Reshaping a minibinder against a bacterial anti-sigma factor antagonist

The surface this binder covers is a mostly helical patch on a bacterial anti-sigma factor antagonist. Charged side chains line one side, small residues occupy the middle, and hydrophobic groups lie on the other side. The binder, 77 residues long, meets it with two helices.

Target sequence: MADLSIQVRNAGPVAVVQPQGFINAHTVRQFESALEDLVGRGQFTILINCKDLSYISSAGLGAIMGLIETVRENGGDILLCSLQENVHAIFETLGFTQLYRVFPGEEQALGAVAG

Starting binder: SMSNEEIVRLLKRIVRILRRGIEDVYEAGDYVDELLLSGKVSEEEREILYSIALALIKIQNILKYYEREVEREIRRR

The predicted pose of the binder on its target:
Amino acid sequence: MADLSIQVRNAGPVAVVQPQGFINAHTVRQFESALEDLVGRGQFTILINCKDLSYISSAGLGAIMGLIETVRENGGDILLCSLQENVHAIFETLGFTQLYRVFPGEEQALGAVAG
Amino acid sequence: SMSNEEIVRLLKRIVRILRRGIEDVYEAGDYVDELLLSGKVSEEEREILYSIALALIKIQNILKYYEREVEREIRRR
């Protein structure tokens, strides 16, 4: 079954969101809610760790896009890491590579925020 | 003139319709994504589909913004 589960944890000042499975029309609201909850609590430095993410739809990318302006206006950012090859191809195909900071892994992303 | 109870009832109906619309936009986006990722469309078709995907993203975010605004108004009352 193409389900989604989402782990949320902290790595110091960074809120790490780790989706597992598929972000599509049936699951995107769950992903949106996780991100919106963080922003609503004032967590403006968000890292999406995609190592267990099998697919993200344009709607899923749009959920990030809908929040990025608010996040950046508050001095934060939404970063991505550990994109699987097929997910990275989705980003490139849909033209979103210029909108998001993407890192090979969580350590690299956390290092960039700290520095 | 409308009572507060009547206004809340209509606002709840608006939220329901906005939610259904958001879900339809997500579904349309899934089909557009499927075509774009298939590798089976012409360059001209790809350009049109790409424009639709970007438009659907804008539409979903507008609908979500106003869904939240109407929900806030319901809670205020």

All structures and binding effects described here are computed, and none has been measured. Each round makes replacements in the working design, the best binder so far, and is judged against it.

Problem: What does Asp30→Lys/Leu37→Phe do in the binder's first helix?

Solution: Predicted binding is much weaker. Asp30 originally hydrogen-bonds to the backbone of target Ala25, while Leu37 rests against target Tyr55. The variant has no reliable modelled placement, so the charge reversal and the added bulk cannot be judged separately.

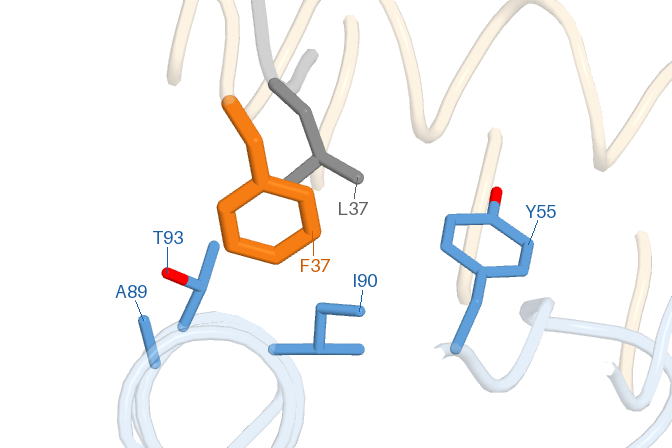
Leu37→Phe near target Tyr55, Ile90 and Thr93, with the old side chain gray, the new one orange and target residues blue. The close-ups each come from a single predicted structure, whose polar contacts are dashed; some don't hold up in repeat predictions, and the text doesn't count them.

Problem: How does Lys64→Arg fare in the second helix?

Solution: It is expected to enhance affinity and joins the working design. Lysine forms a salt bridge with target Glu32, whereas arginine bridges both Glu32 and Glu36. Its broad guanidinium group probably suits this acidic pair well enough to offset the nearby positive charge of target Arg29.

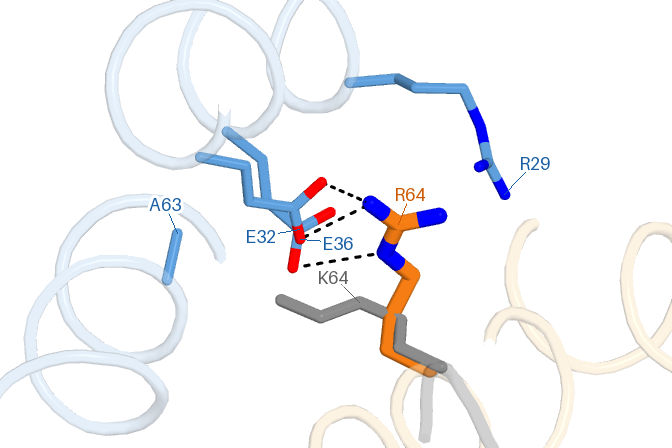
Lys64→Arg with target Arg29, Glu32 and Glu36.

Problem: What follows from Glu67→Tyr, a turn further along?

Solution: The calculation disfavors it. Glutamate pairs with target Arg29, but tyrosine finds no lasting contact. Losing that salt bridge is the likely cost.

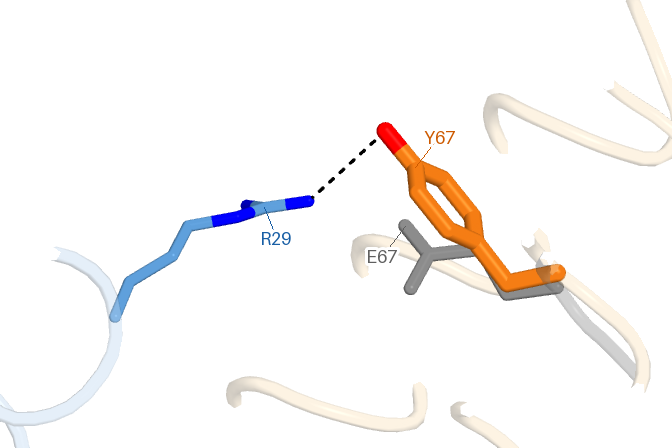
Glu67→Tyr beside target Arg29.

Problem: What about Asp33→Asn/Ile57→Ala, one in each helix?

Solution: The pair is expected to reduce affinity sharply. Asp33 hydrogen-bonds to both the backbone and side chain of target Ser58; asparagine stays against Ser58 but makes neither bond. Ile57 covers target Ser58 and Gly62, while alanine touches Met65 instead. Either loss could matter.

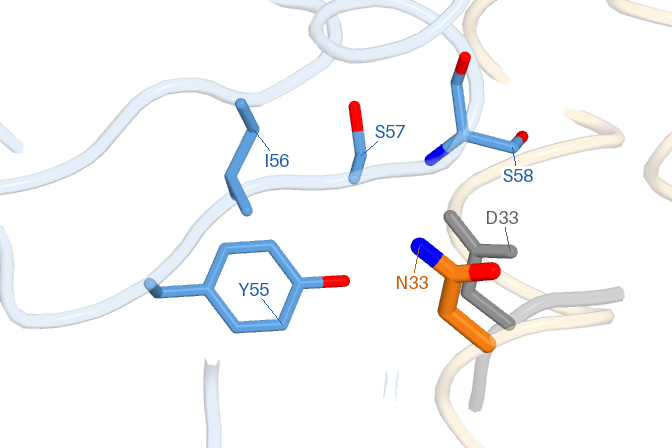
Asp33→Asn with target Tyr55, Ser57 and Ser58.

Problem: How does the binder respond to Asp30→Thr/Arg68→His?

Solution: Predicted binding is weaker. Threonine only grazes target Ala25, giving up aspartate's bond to its backbone. Histidine hydrogen-bonds to target Glu36 where arginine made a salt bridge. Both sites seem to lose polar support, though their shares are unknown.

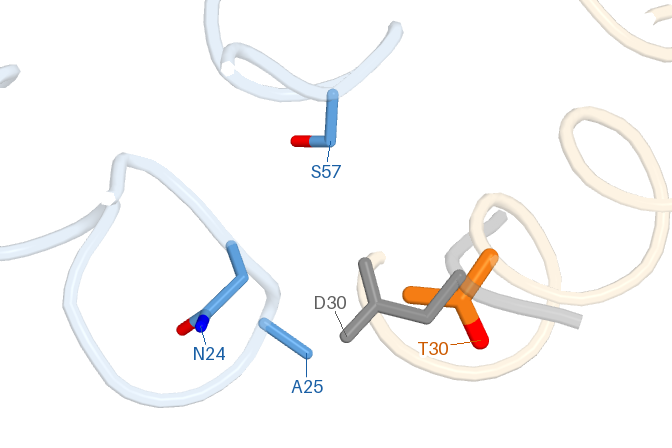
Asp30→Thr with target Asn24, Ala25 and Ser57.

Problem: What happens with Gly29→Leu/Leu54→Phe, across the two helices?

Solution: The calculation favors the pair, and both are carried forward. Gly29 hardly reaches target Ser58, but leucine sits against Ser58 and Ala59. Leu54 has no persistent partner, whereas phenylalanine meets target Met65, Phe96 and Leu99. Each plausibly buries more surface, and neither is tested alone.

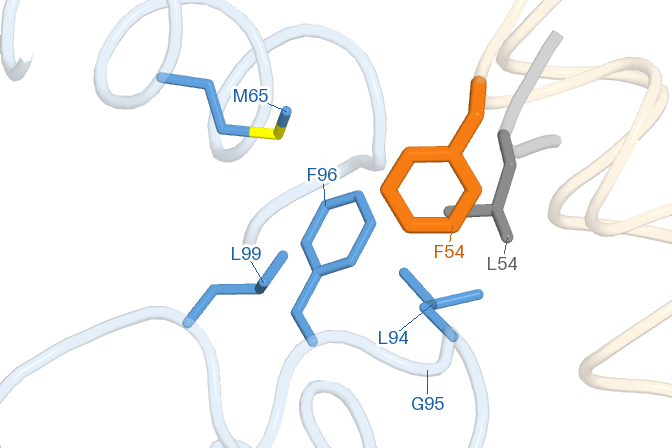
Leu54→Phe among target Met65, Phe96 and Leu99.

Problem: What is the effect of Asp30→Tyr/Arg68→Tyr?

Solution: Predicted binding is far weaker, and the calculation cannot place the binder with confidence. The replacements remove the aspartate bonded to target Ala25 and the arginine paired with target Glu36. Aromatic rings may be poor substitutes for these charged groups.

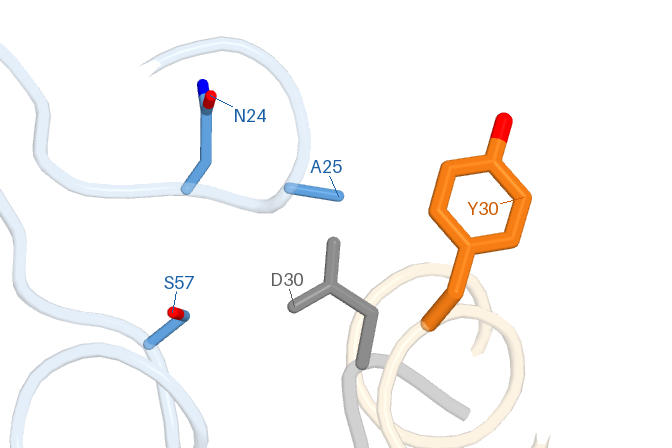
Asp30→Tyr near target Asn24, Ala25 and Ser57.

Problem: Where does Tyr26→Ile/Arg64→Glu lead, with one change per helix?

Solution: It is strongly disfavored by the calculation. Tyr26 lies across target Ala25, Val28, Arg29 and Ala59 and hydrogen-bonds to Glu32. Isoleucine lacks its ring and hydroxyl, and glutamate at binder position 64 would face target Glu32 and Glu36, inviting repulsion. These remain inferences, since no dependable complex emerges.

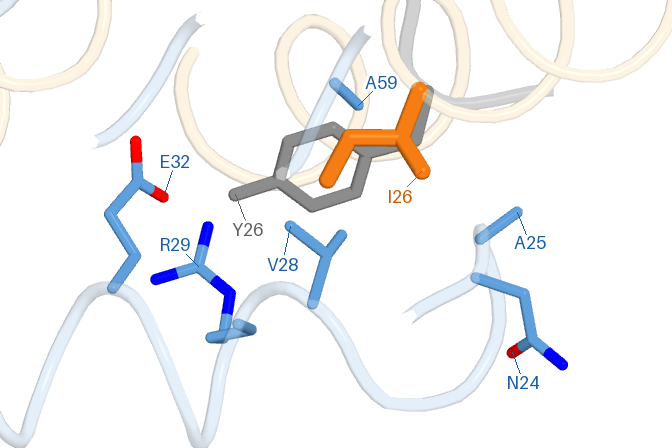
Tyr26→Ile, laid onto the earlier design's pose, with target Ala25, Val28, Arg29, Glu32 and Ala59.

Problem: How does Arg64→Lys/Glu67→Gln play out in the second helix?

Solution: A large reduction in affinity is expected, and the binding position becomes uncertain. Arg64 bridges target Glu32 and Glu36, and Glu67 pairs with target Arg29. Lysine gives a well-defined complex in the starting binder, so neutralizing Glu67, or the two changes together, may be responsible.

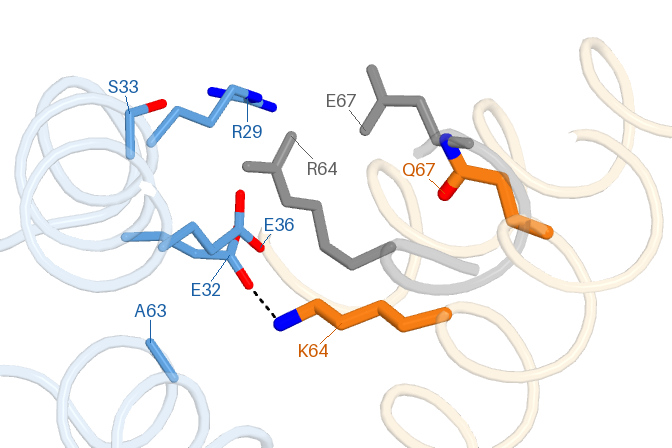
Arg64→Lys/Glu67→Gln with target Arg29, Glu32 and Glu36.

Problem: What comes of Ile22→Gln/Arg46→Gln, again spanning both helices?

Solution: Predicted binding is much weaker. Gln22 hydrogen-bonds to target Arg29, which isoleucine only brushes, and neither residue at binder position 46 holds a steady contact. The local contacts do not explain the drop. Elsewhere, binder Gln60 loses its bond to target Ala59, and binder Tyr26 and Leu37 lose some packing, hinting at a wider shift.

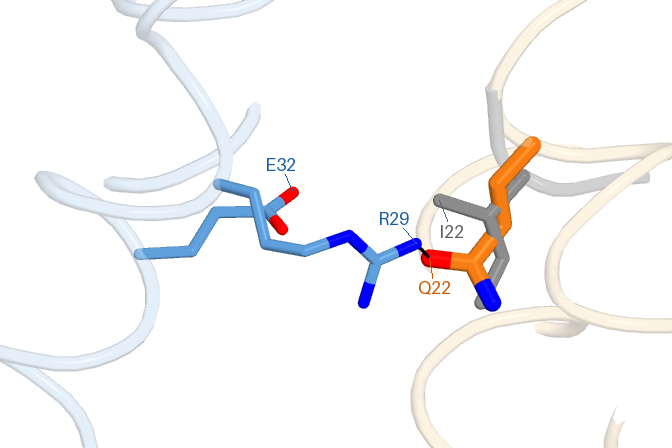
Ile22→Gln near target Arg29 and Glu32.

Problem: What does Ile57→Met do in the middle of the second helix?

Solution: Predicted binding is essentially unchanged, so isoleucine stays. Both side chains cover target Ser58, Gly62 and Met65, although methionine misses Phe96. The site appears to accept either hydrophobic shape.

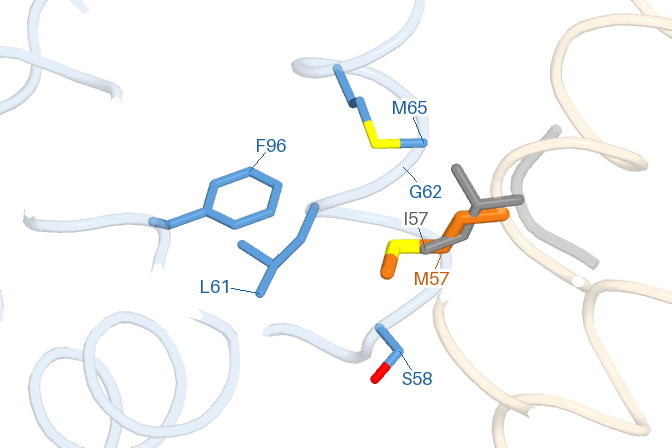
Ile57→Met with target Ser58, Gly62, Met65 and Phe96.

Problem: And Tyr50→Phe, earlier in that helix?

Solution: The calculation has no real preference, and tyrosine remains. Phenylalanine keeps the contacts with target Leu94 and Gly95 but cannot hydrogen-bond to the backbone of Thr93. That bond apparently adds little, perhaps because water competes for it.

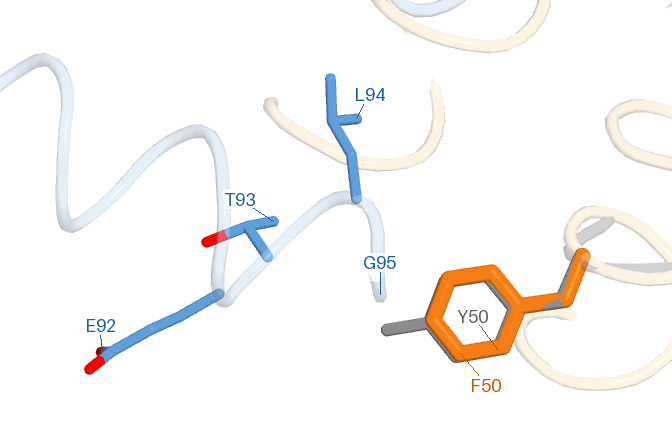
Tyr50→Phe beside target Thr93, Leu94 and Gly95.

Problem: What changes with Phe54→Tyr, one turn along?

Solution: Expected affinity is about the same, and phenylalanine is retained. Tyrosine still meets target Phe96 and gains a hydrogen bond to the backbone of Gly95, but leaves Met65 and Leu99. The polar gain and hydrophobic loss may cancel.

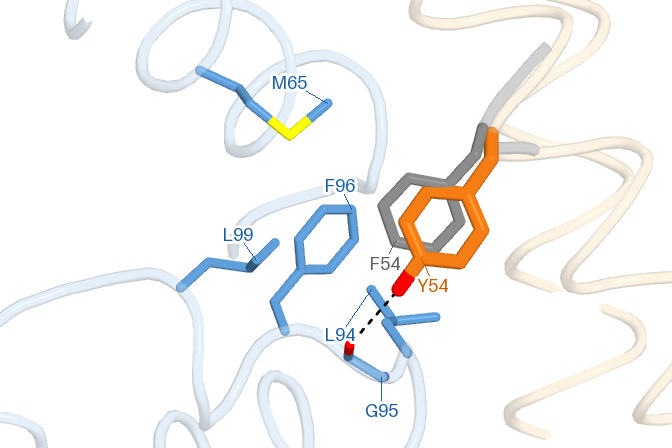
Phe54→Tyr with target Met65, Gly95, Phe96 and Leu99.

Problem: How does Tyr50→Lys/Ile57→Met fare on the second helix?

Solution: Predicted binding is stronger, and both enter the working design. Lysine lies along target Thr93 and Leu94, giving up tyrosine's backbone bond and its contact with Gly95. Methionine trades target Phe96 for Leu61, and binder Arg46 now hydrogen-bonds to target Thr93. Since Met57 alone is neutral, the gain probably comes from Lys50 or from the combination.

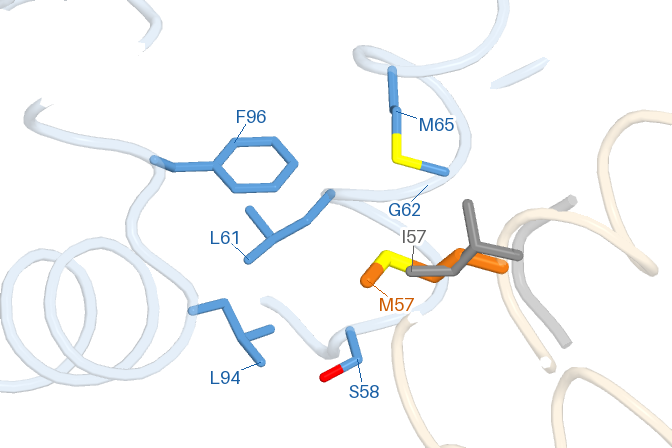
Ile57→Met with target Ser58, Leu61, Gly62 and Met65.

Problem: What results from Gln60→Ile, further along that helix?

Solution: It is expected to reduce affinity greatly. Glutamine hydrogen-bonds to target Glu32 and the backbone of Ala59 while resting on Ala59 and Gly62. Isoleucine scarcely reaches Glu32 or Ala59. The site seems to need a polar tip on a long side chain.

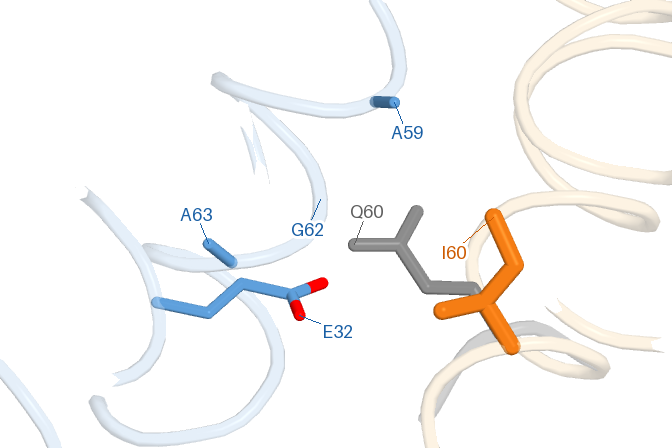
Gln60→Ile with target Glu32, Ala59 and Gly62.

Problem: What does Leu36→Tyr/Met57→Ser do, with one change in each helix?

Solution: The pair is disfavored by the calculation. Tyrosine keeps leucine's contact with target Thr93, bonds to its backbone and reaches Leu94. Serine largely withdraws from target Ser58, Leu61, Gly62 and Met65, which methionine covers. That lost packing may outweigh the new contacts, though the effects are not separated.

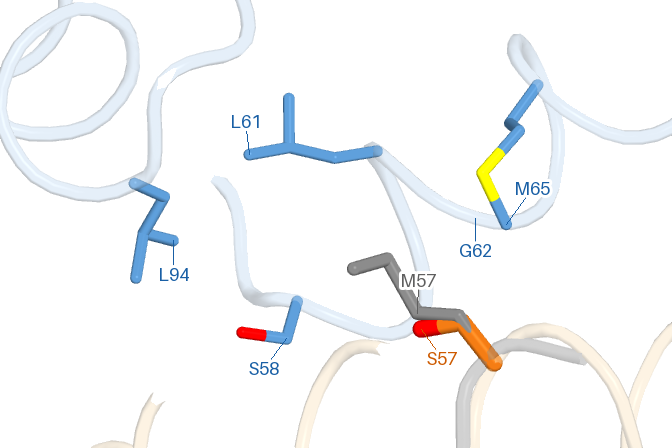
Met57→Ser with target Ser58, Leu61, Gly62 and Met65.

The best design overall carries Gly29→Leu/Tyr50→Lys/Leu54→Phe/Ile57→Met/Lys64→Arg. Its predicted binding is far stronger than the starting binder's, and its interface is modelled with confidence.

Final binder: SMSNEEIVRLLKRIVRILRRGIEDVYEALDYVDELLLSGKVSEEEREILKSIAFALMKIQNILRYYEREVEREIRRR

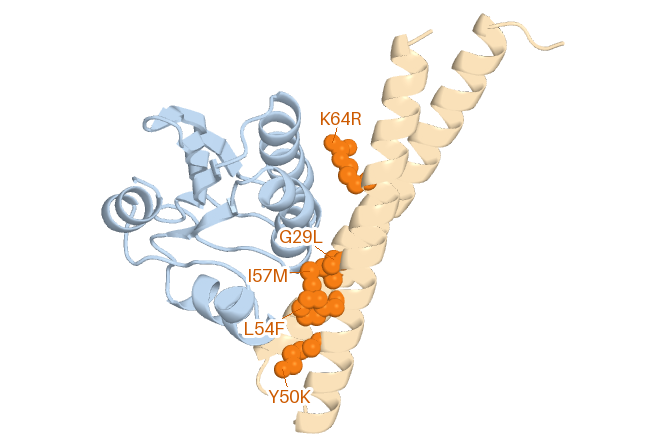
The final complex, with the target pale blue, the binder pale orange and side chains that differ from the start as orange spheres.

Along the target's charged side, the predictions favor complementary partners: binder Arg64 and Arg68 facing target Glu32 and Glu36, and binder Glu67 facing target Arg29. In the middle they favor binder Gln60, bonded to target Glu32 and Ala59. Binder Tyr26, Asp30 and Asp33 supply further hydrogen bonds and look worth keeping, although each is changed only in pairs.

Around target Ser58, Gly62, Met65 and Phe96, the predictions favor substantial hydrophobic groups: leucine at binder position 29 together with an aromatic ring at 54, and isoleucine or methionine at 57. Binder position 50 is more permissive, with lysine favored alongside Met57. The changes to avoid, on these calculations, are removing the charge at binder position 67, making 60 hydrophobic and, on the less direct evidence of paired replacements, shrinking 57 or putting an acid at 64.